Student: The target is an oxidoreductase molybdopterin-binding domain-containing protein from Acetobacteraceae.

Target sequence: MRRVTRRLRGVVPALALLLLGFAARADMAPHAAAAPPSAIIIIGDGGKTVSLGAEDFAKLARVRVEVSFATEHGPRHAVFEGPLLWTLLGESGVIDLAKPRGTVGRVVIVTGWDGYRVALALGEIAPQFEGKQVIVAERKDGQALEAGHFRLVVPGDKMGGRSLRDVARITVNEGQESPP

Starting minibinder: SKEKIKEYIKEVEKNLKLYQNNPEYLAAVLYERLKGMVGAITAKEADEAVPLAIEEIKAILKKLKEAYKKAQ

A model of the two together, with the target as the first chain:
């Protein structure tokens, strides 16, 4: 902890300037915040961390999910496209999905840029159990979403509270990892 | 130039509010940028950098406001 914090303190002043756009253009006004993150952070066993971005998503099969949600003007329909959350977790390598017993006890927490959290049982998306086709979408209604904006899409919900824009991270938490 | 300093203050305040309202956005940006500066980094290290980065941005804002008061 002390060594990690110390090495970060050495670069934080320069990093703050970059976040504000004060790089080599000191006589120019800063005009924009840093570019949005290009990737989603996935956190698994033992805090193992990887990031997966557009290049990684391009290697994965795209699944098409049609959803509808209630609005004050009637139901709205949208078609989202992206890899299954299950496939994305497998590709990340941060958890061992070949251990079926560990699957039923695990929870996936998907967190948005503002800290909003959605929880899913891993077993509800696992193909050997319910297999709900939850995706992390990069496209909506035939058009790419803005770069860096990934959306969690949970089909079959009556309310949109598990539809999460601007995914920042996905964490697979403890289930039955403790010895019996 | 007092008008330029005022402009900088407005932009820094806008960015500070963005980062304070979107802590996971800032954590993700820091994760990407710190990897480039110090090599391998964990999500925990990026999370620890969030309050440090906010403190530095606030310090920059304070200096800009002091310069604004001294400008003609």
């Amino acid at each position: 902890m002390r060594r990690v914090t110390r090495r970060l303190r050495g670069v934080v002043p320069a990093l703050a300037l970059l976040l504000l756009g004060f790089a080599a253009r000191a006589d120019m006004a800063p005009h924009a915040a840093a570019a949005p993150p290009s990737a989603i952070i996935i956190i698994g066993d033992g805090g193992k961390t990887v990031s997966l971005g557009a290049e990684d998503f391009a290697k994965l099969a795209r699944v098409r999910v049609e959803v509808s949600f209630a609005t004050e003007h009637g139901p709205r329909h949208a078609v989202f496209e992206g890899p299954l959350l299950w496939t994305l977790l497998g590709e990340s390598g941060v958890i061992d999905l070949a251990k079926p017993r560990g699957t039923v006890g695990r929870v996936v927490i998907v967190t948005g840029w503002d800290g909003y959290r959605v929880a899913l049982a891993l077993g509800e998306i696992a193909p050997q159990f319910e297999g709900k086709q939850v995706i992390v979408a990069e496209r909506k209604d035939g058009q790419a979403l803005e770069a860096g904006h990934f959306r969690l899409v949970v089909p079959g919900d009556k309310m949109g509270g598990r539809s999460l824009r601007d995914v920042a991270r996905i964490t697979v938490n403890e289930g039955q990892e403790s010895p019996p | 130039s007092k008008e330029k300093i005022k402009e900088y203050i407005k932009e820094v305040e806008k960015n500070l509010k963005l980062y304070q309202n979107n802590p996971e956005y800032l954590a993700a940006v820091l994760y990407e940028r710190l990897k480039g500066m110090v090599g391998a980094i964990t999500a925990k290290e990026a999370d620890e950098a969030v309050p440090l980065a906010i403190e530095e941005i606030k310090a920059i804002l304070k200096k800009l406001k002091e310069a604004y008061k001294k400008a003609q």

Tutor: All structures and changes in binding discussed here are computed predictions, not measurements.

Student: What does Y25R/K44E do? Binder Tyr25, in helix 2, touches target Pro36, Pro37 and Trp113 and hydrogen-bonds to the Ala34 and Trp113 backbones. Binder Lys44 has no steady contact.

Tutor: The modelled interface deteriorates sharply, with no reliable pose. Arginine may replace the aromatic packing poorly, though the charge reversal could also matter.

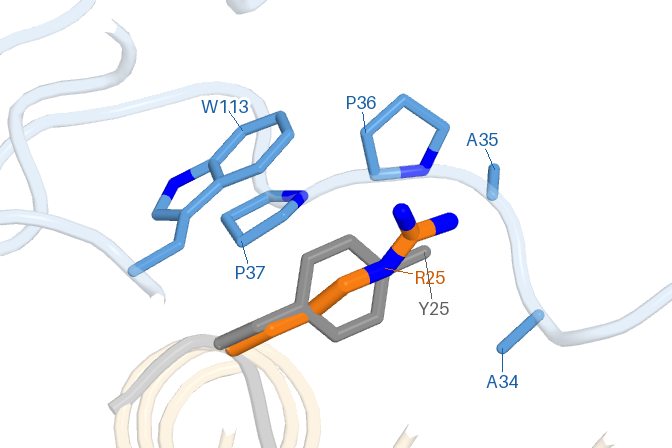
Y25R overlaid on the earlier pose near target Pro36, Pro37 and Trp113, with the old side chain gray, the new orange and target residues blue. In every panel, a dashed line is a polar contact in that particular model; the description keeps to bonds found in a majority of the models.

Student: And A40S? The backbone of this binder loop alanine hydrogen-bonds to target Arg7.

Tutor: Predicted affinity hardly changes. Serine keeps that bond, presumably because it needs no particular side chain.

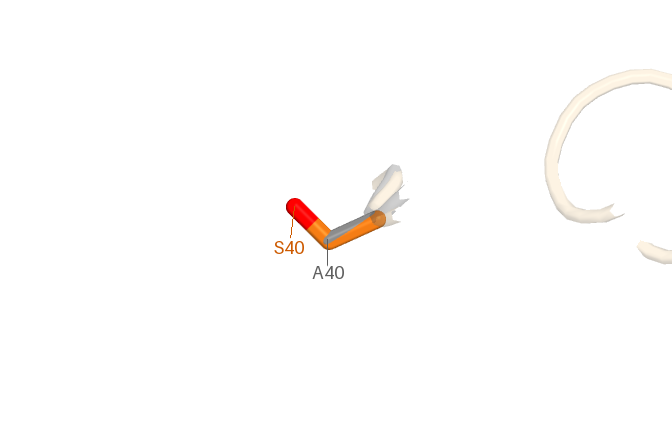
A40S in close-up, with no target residue near enough to draw.

Student: What about P23D/E32V, in helix 2? Binder Pro23 touches target Asp114. Binder Glu32 lies against target Pro37 and hydrogen-bonds to Ser38 and Ala39.

Tutor: This variant is expected to be a far weaker binder, and its placement is uncertain. Valine's side chain cannot hydrogen-bond, but losing the rigid proline may also hurt.

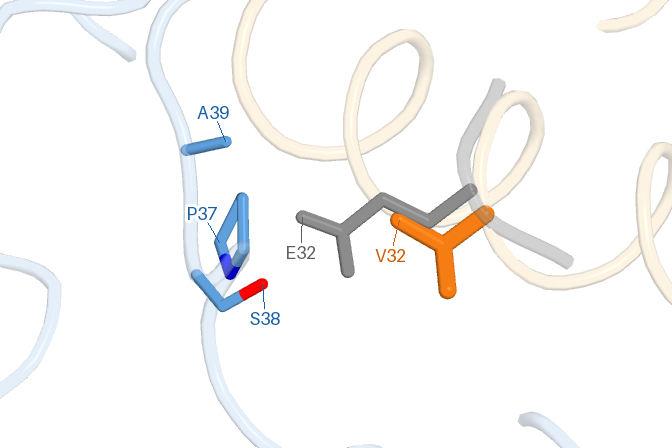
E32V overlaid on the earlier pose beside target Pro37, Ser38 and Ala39.

Student: In E11D/A43V, binder Glu11 in helix 1 grazes target Ala32, and binder Ala43 in helix 3 touches target Ile43. What happens?

Tutor: The modelled interface is about as good as before. The aspartate meets target Pro30. The valine adds target Thr49 while binder Tyr31 loses it, perhaps an even trade.

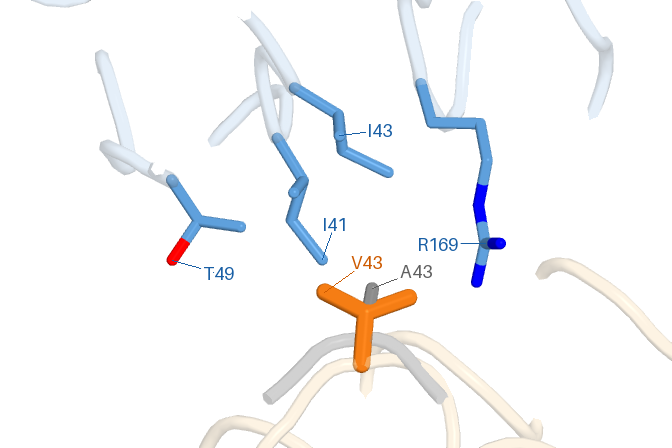
A43V among target Ile41, Ile43, Thr49 and Arg169.

Student: How about E7A/Y8F/K44G? None of these binder residues touches the target consistently.

Tutor: Together the substitutions are expected to reduce affinity greatly, and no dependable pose emerges. Contacts don't explain this; glycine might destabilize helix 3.

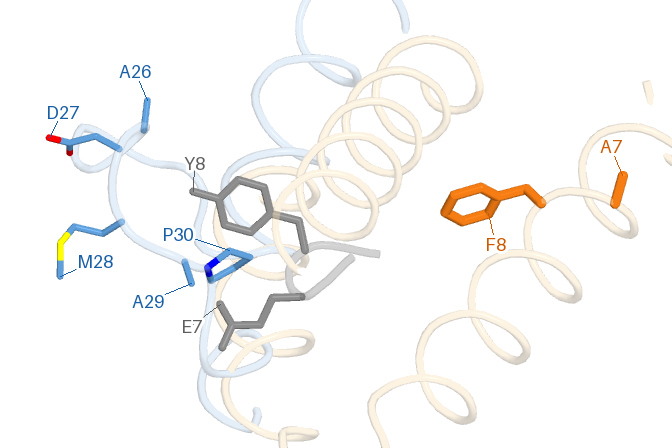
Y8F and E7A overlaid on the earlier pose near target Met28, Ala29 and Pro30.

Student: And N22M/E32N? Binder Asn22, in a loop, brushes target Trp113 and Asp114, while binder Glu32 bonds to target Ser38 and Ala39.

Tutor: The modelled interface deteriorates badly, leaving new contacts unknown. Asparagine may lack glutamate's reach or charge, though methionine's effect cannot be separated.

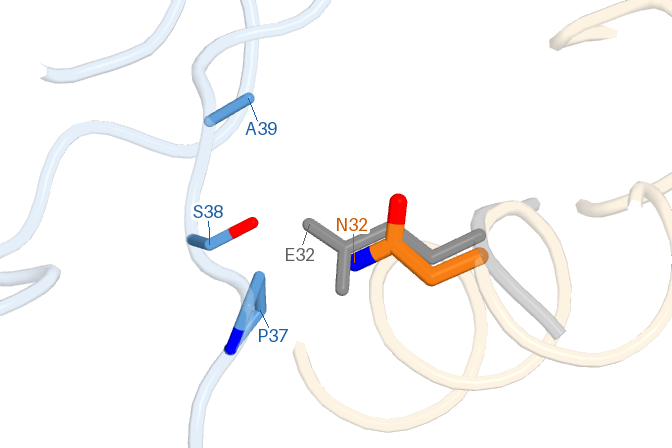
E32N overlaid on the earlier pose near target Ser38 and Ala39.

Student: What does N15K do? Binder Asn15, in helix 1, just reaches target Leu19 and Ala33.

Tutor: Expected affinity stays about level. Lysine rests on target Leu20, but binder Glu32 loses contacts, possibly offsetting that gain.

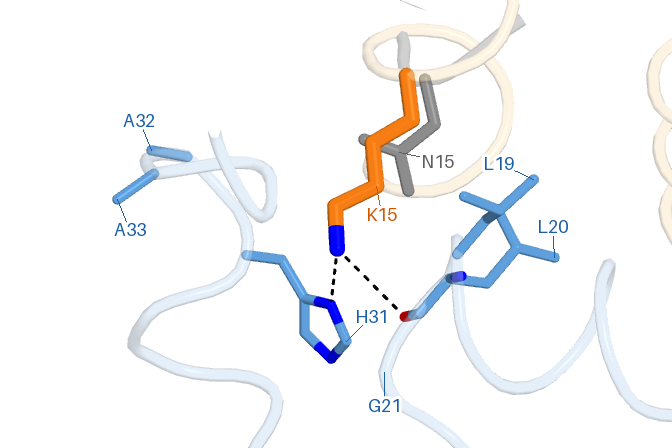
N15K beside target Leu19, Leu20 and Ala33.

Student: And E32R alone, replacing the binder glutamate that bonds to target Ser38 and Ala39?

Tutor: A much weaker binder is expected, with no settled pose. This isolates position 32: a longer, positive side chain probably cannot replace a carboxylate that accepts hydrogen bonds.

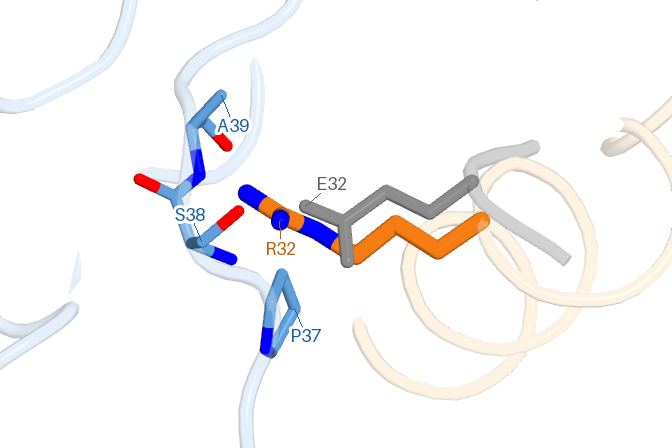
E32R overlaid on the earlier pose beside target Pro37, Ser38 and Ala39.

Student: What about Y19F? Binder Tyr19, in helix 1, leans on target Leu19.

Tutor: The modelled interface holds steady. The ring now meets target Ala33, and the hydroxyl seems dispensable. The starting design remains the running best.

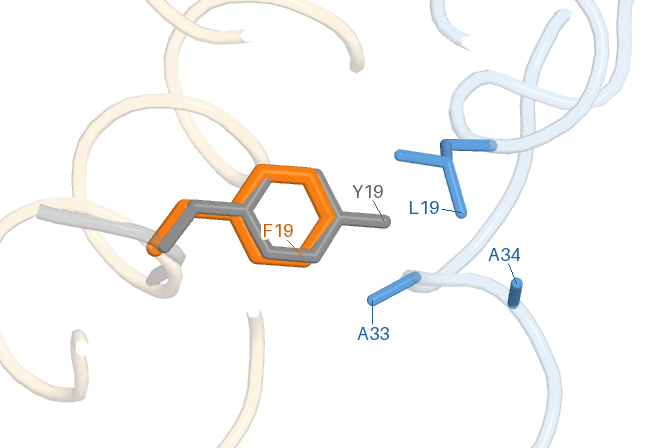
Y19F near target Leu19, Ala33 and Ala34.

Student: How does N15K/R33L fare? Binder Asn15 grazes target Leu19 and Ala33, and binder Arg33, in helix 2, touches target Leu15.

Tutor: The modelled interface improves, making this the running best. Binder Lys15 meets target Leu20, and binder Leu33 nestles against target Leu15, Leu18 and Leu19. Since N15K alone is neutral, R33L probably drives the gain, replacing a charge with a hydrophobic side chain against a leucine-rich helix.

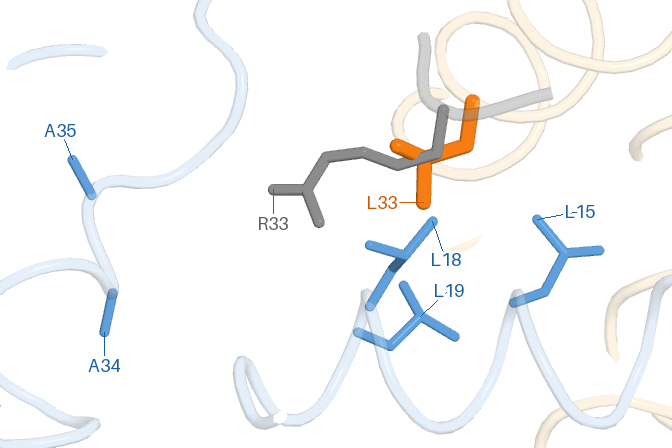
R33L beside target Leu15, Leu18 and Leu19.

Student: On that design, what does L26V/Y31A/I60V do? Binder Leu26 and Ile60 touch target Leu19 and Leu20 respectively, and binder Tyr31 covers target strand residues Ile41, Thr49 and Ser51.

Tutor: It is expected to reduce affinity severely, and the binder cannot be placed reliably. All three side chains shrink, probably costing packing, but none can be singled out.

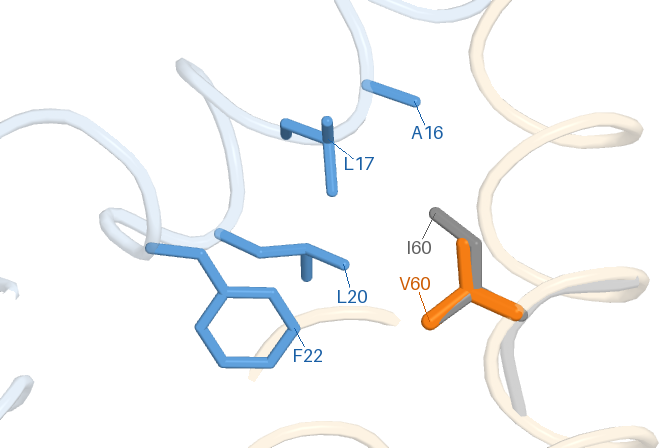
I60V overlaid on the earlier pose near target Leu17, Leu20 and Phe22.

Student: And N22L/V29I? In the running best, binder Asn22 contacts target Trp113, and binder Val29 contacts target Leu19.

Tutor: The modelled interface deteriorates greatly, without a trustworthy pose. The loop may need asparagine's geometry, or isoleucine may crowd helix 2 against the target.

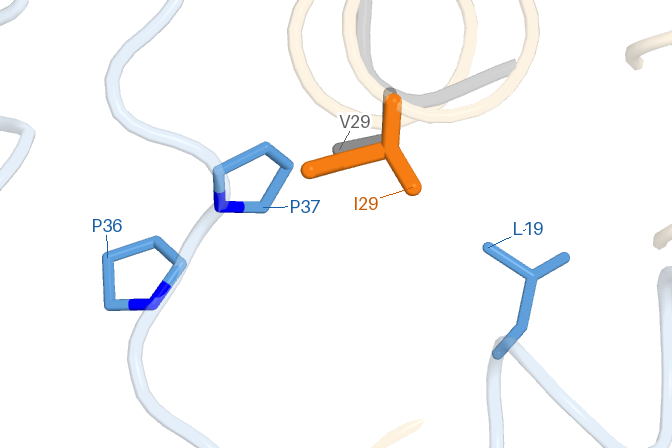
V29I overlaid on the earlier pose near target Leu19, Pro36 and Pro37.

Student: What about A49L? Binder Ala49, in helix 3, has no consistent target partner.

Tutor: This is expected to be a stronger binder and becomes the running best. Leucine reaches target Leu8, which binder Glu45 also gains and binder Leu34 loses. The larger side chain probably fills space along the hydrophobic target helix.

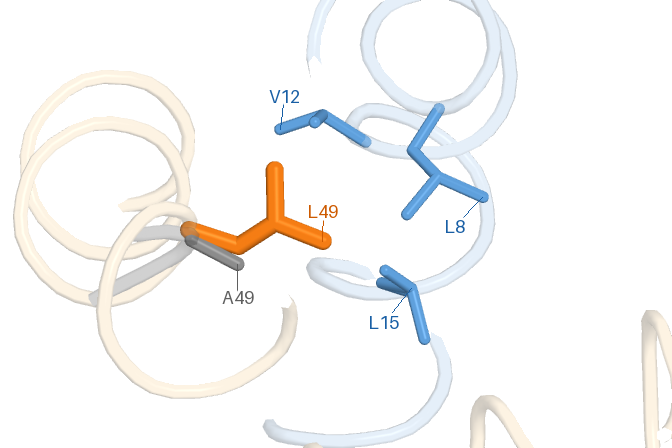
A49L beside target Leu8, Val12 and Leu15.

Student: And E32K/I60A? Binder Glu32 now hydrogen-bonds to target Ser51, and binder Ile60, in helix 3, touches target Leu20.

Tutor: The pair is expected to reduce affinity drastically, with no clear docking arrangement. That fits the other Glu32 replacements, although alanine may also sacrifice hydrophobic packing.

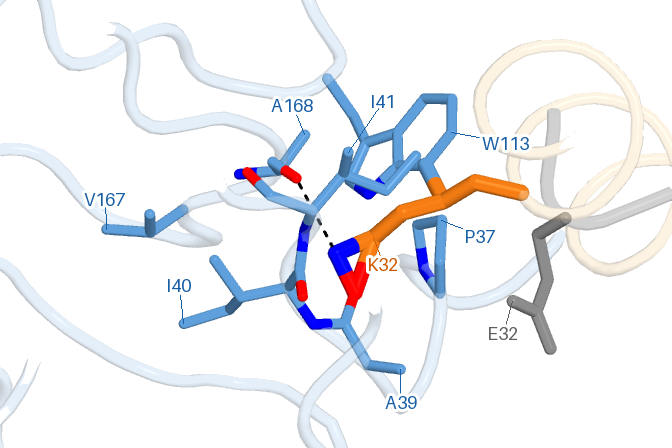
E32K with target Pro37, Ala39, Ile41 and Trp113.

Student: What does E24I/A28N/A43V do? Binder Glu24 touches target Thr111 and Trp113 and forms a salt bridge with Arg169. Binder Ala28 skims target Ala39, Ile41 and Ala168, and binder Ala43 contacts target Ile43 and Thr49.

Tutor: It is expected to enhance affinity, and all three substitutions are kept. Binder Ile24 gives up the salt bridge but retains a backbone bond to target Trp113, lying against it, Thr111, Ala168 and Arg169. Binder Asn28 touches target Ile41 and hydrogen-bonds to Arg169 and the Ala39 and Ala168 backbones. Binder Val43 makes only glancing contact. The new packing and amide bonds from helix 2 plausibly explain the gain, but no variant isolates either.

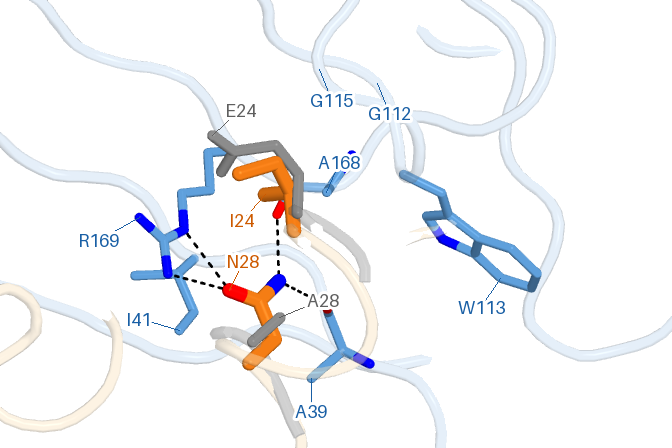
E24I and A28N among target Ala39, Ile41, Trp113, Ala168 and Arg169.

Student: Which design is best overall?

Tutor: The one carrying N15K/E24I/A28N/R33L/A43V/A49L. It is expected to be a far stronger binder than the start, with a confidently modelled interface.

Final sequence: SKEKIKEYIKEVEKKLKLYQNNPIYLANVLYELLKGMVGAITVKEADELVPLAIEEIKAILKKLKEAYKKAQ

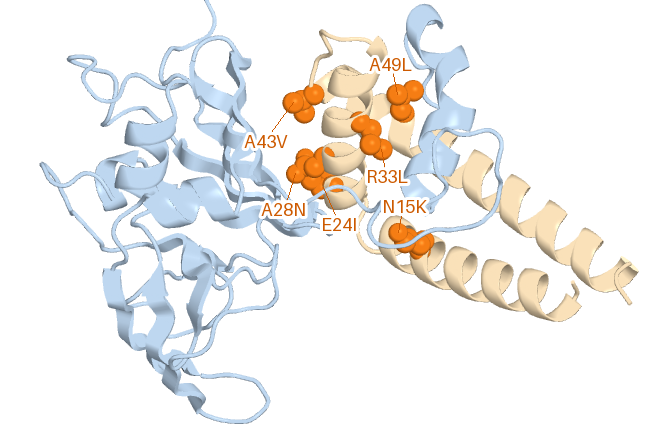
The whole final complex, target pale blue and binder pale orange, with substituted side chains as orange spheres.

Student: What does this target want from a binder?

Tutor: The predictions favor hydrophobic side chains along the target's leucine-rich helix, notably binder Leu33 and Leu49, alongside Leu26, Leu30 and Ile60. Against the target's strands and loops, they favor a mixed binder surface: hydrophobic Ile24 together with hydrogen-bonding Asn28, aromatic Tyr25 and Tyr31, and glutamate at 32. Binder positions 15, 19 and 40 tolerate the substitutions tried.

They disfavor replacing binder Glu32, most clearly with arginine. On the less certain evidence of combined substitutions, they also disfavor shrinking the packing residues or changing binder Asn22, Tyr25 or Lys44.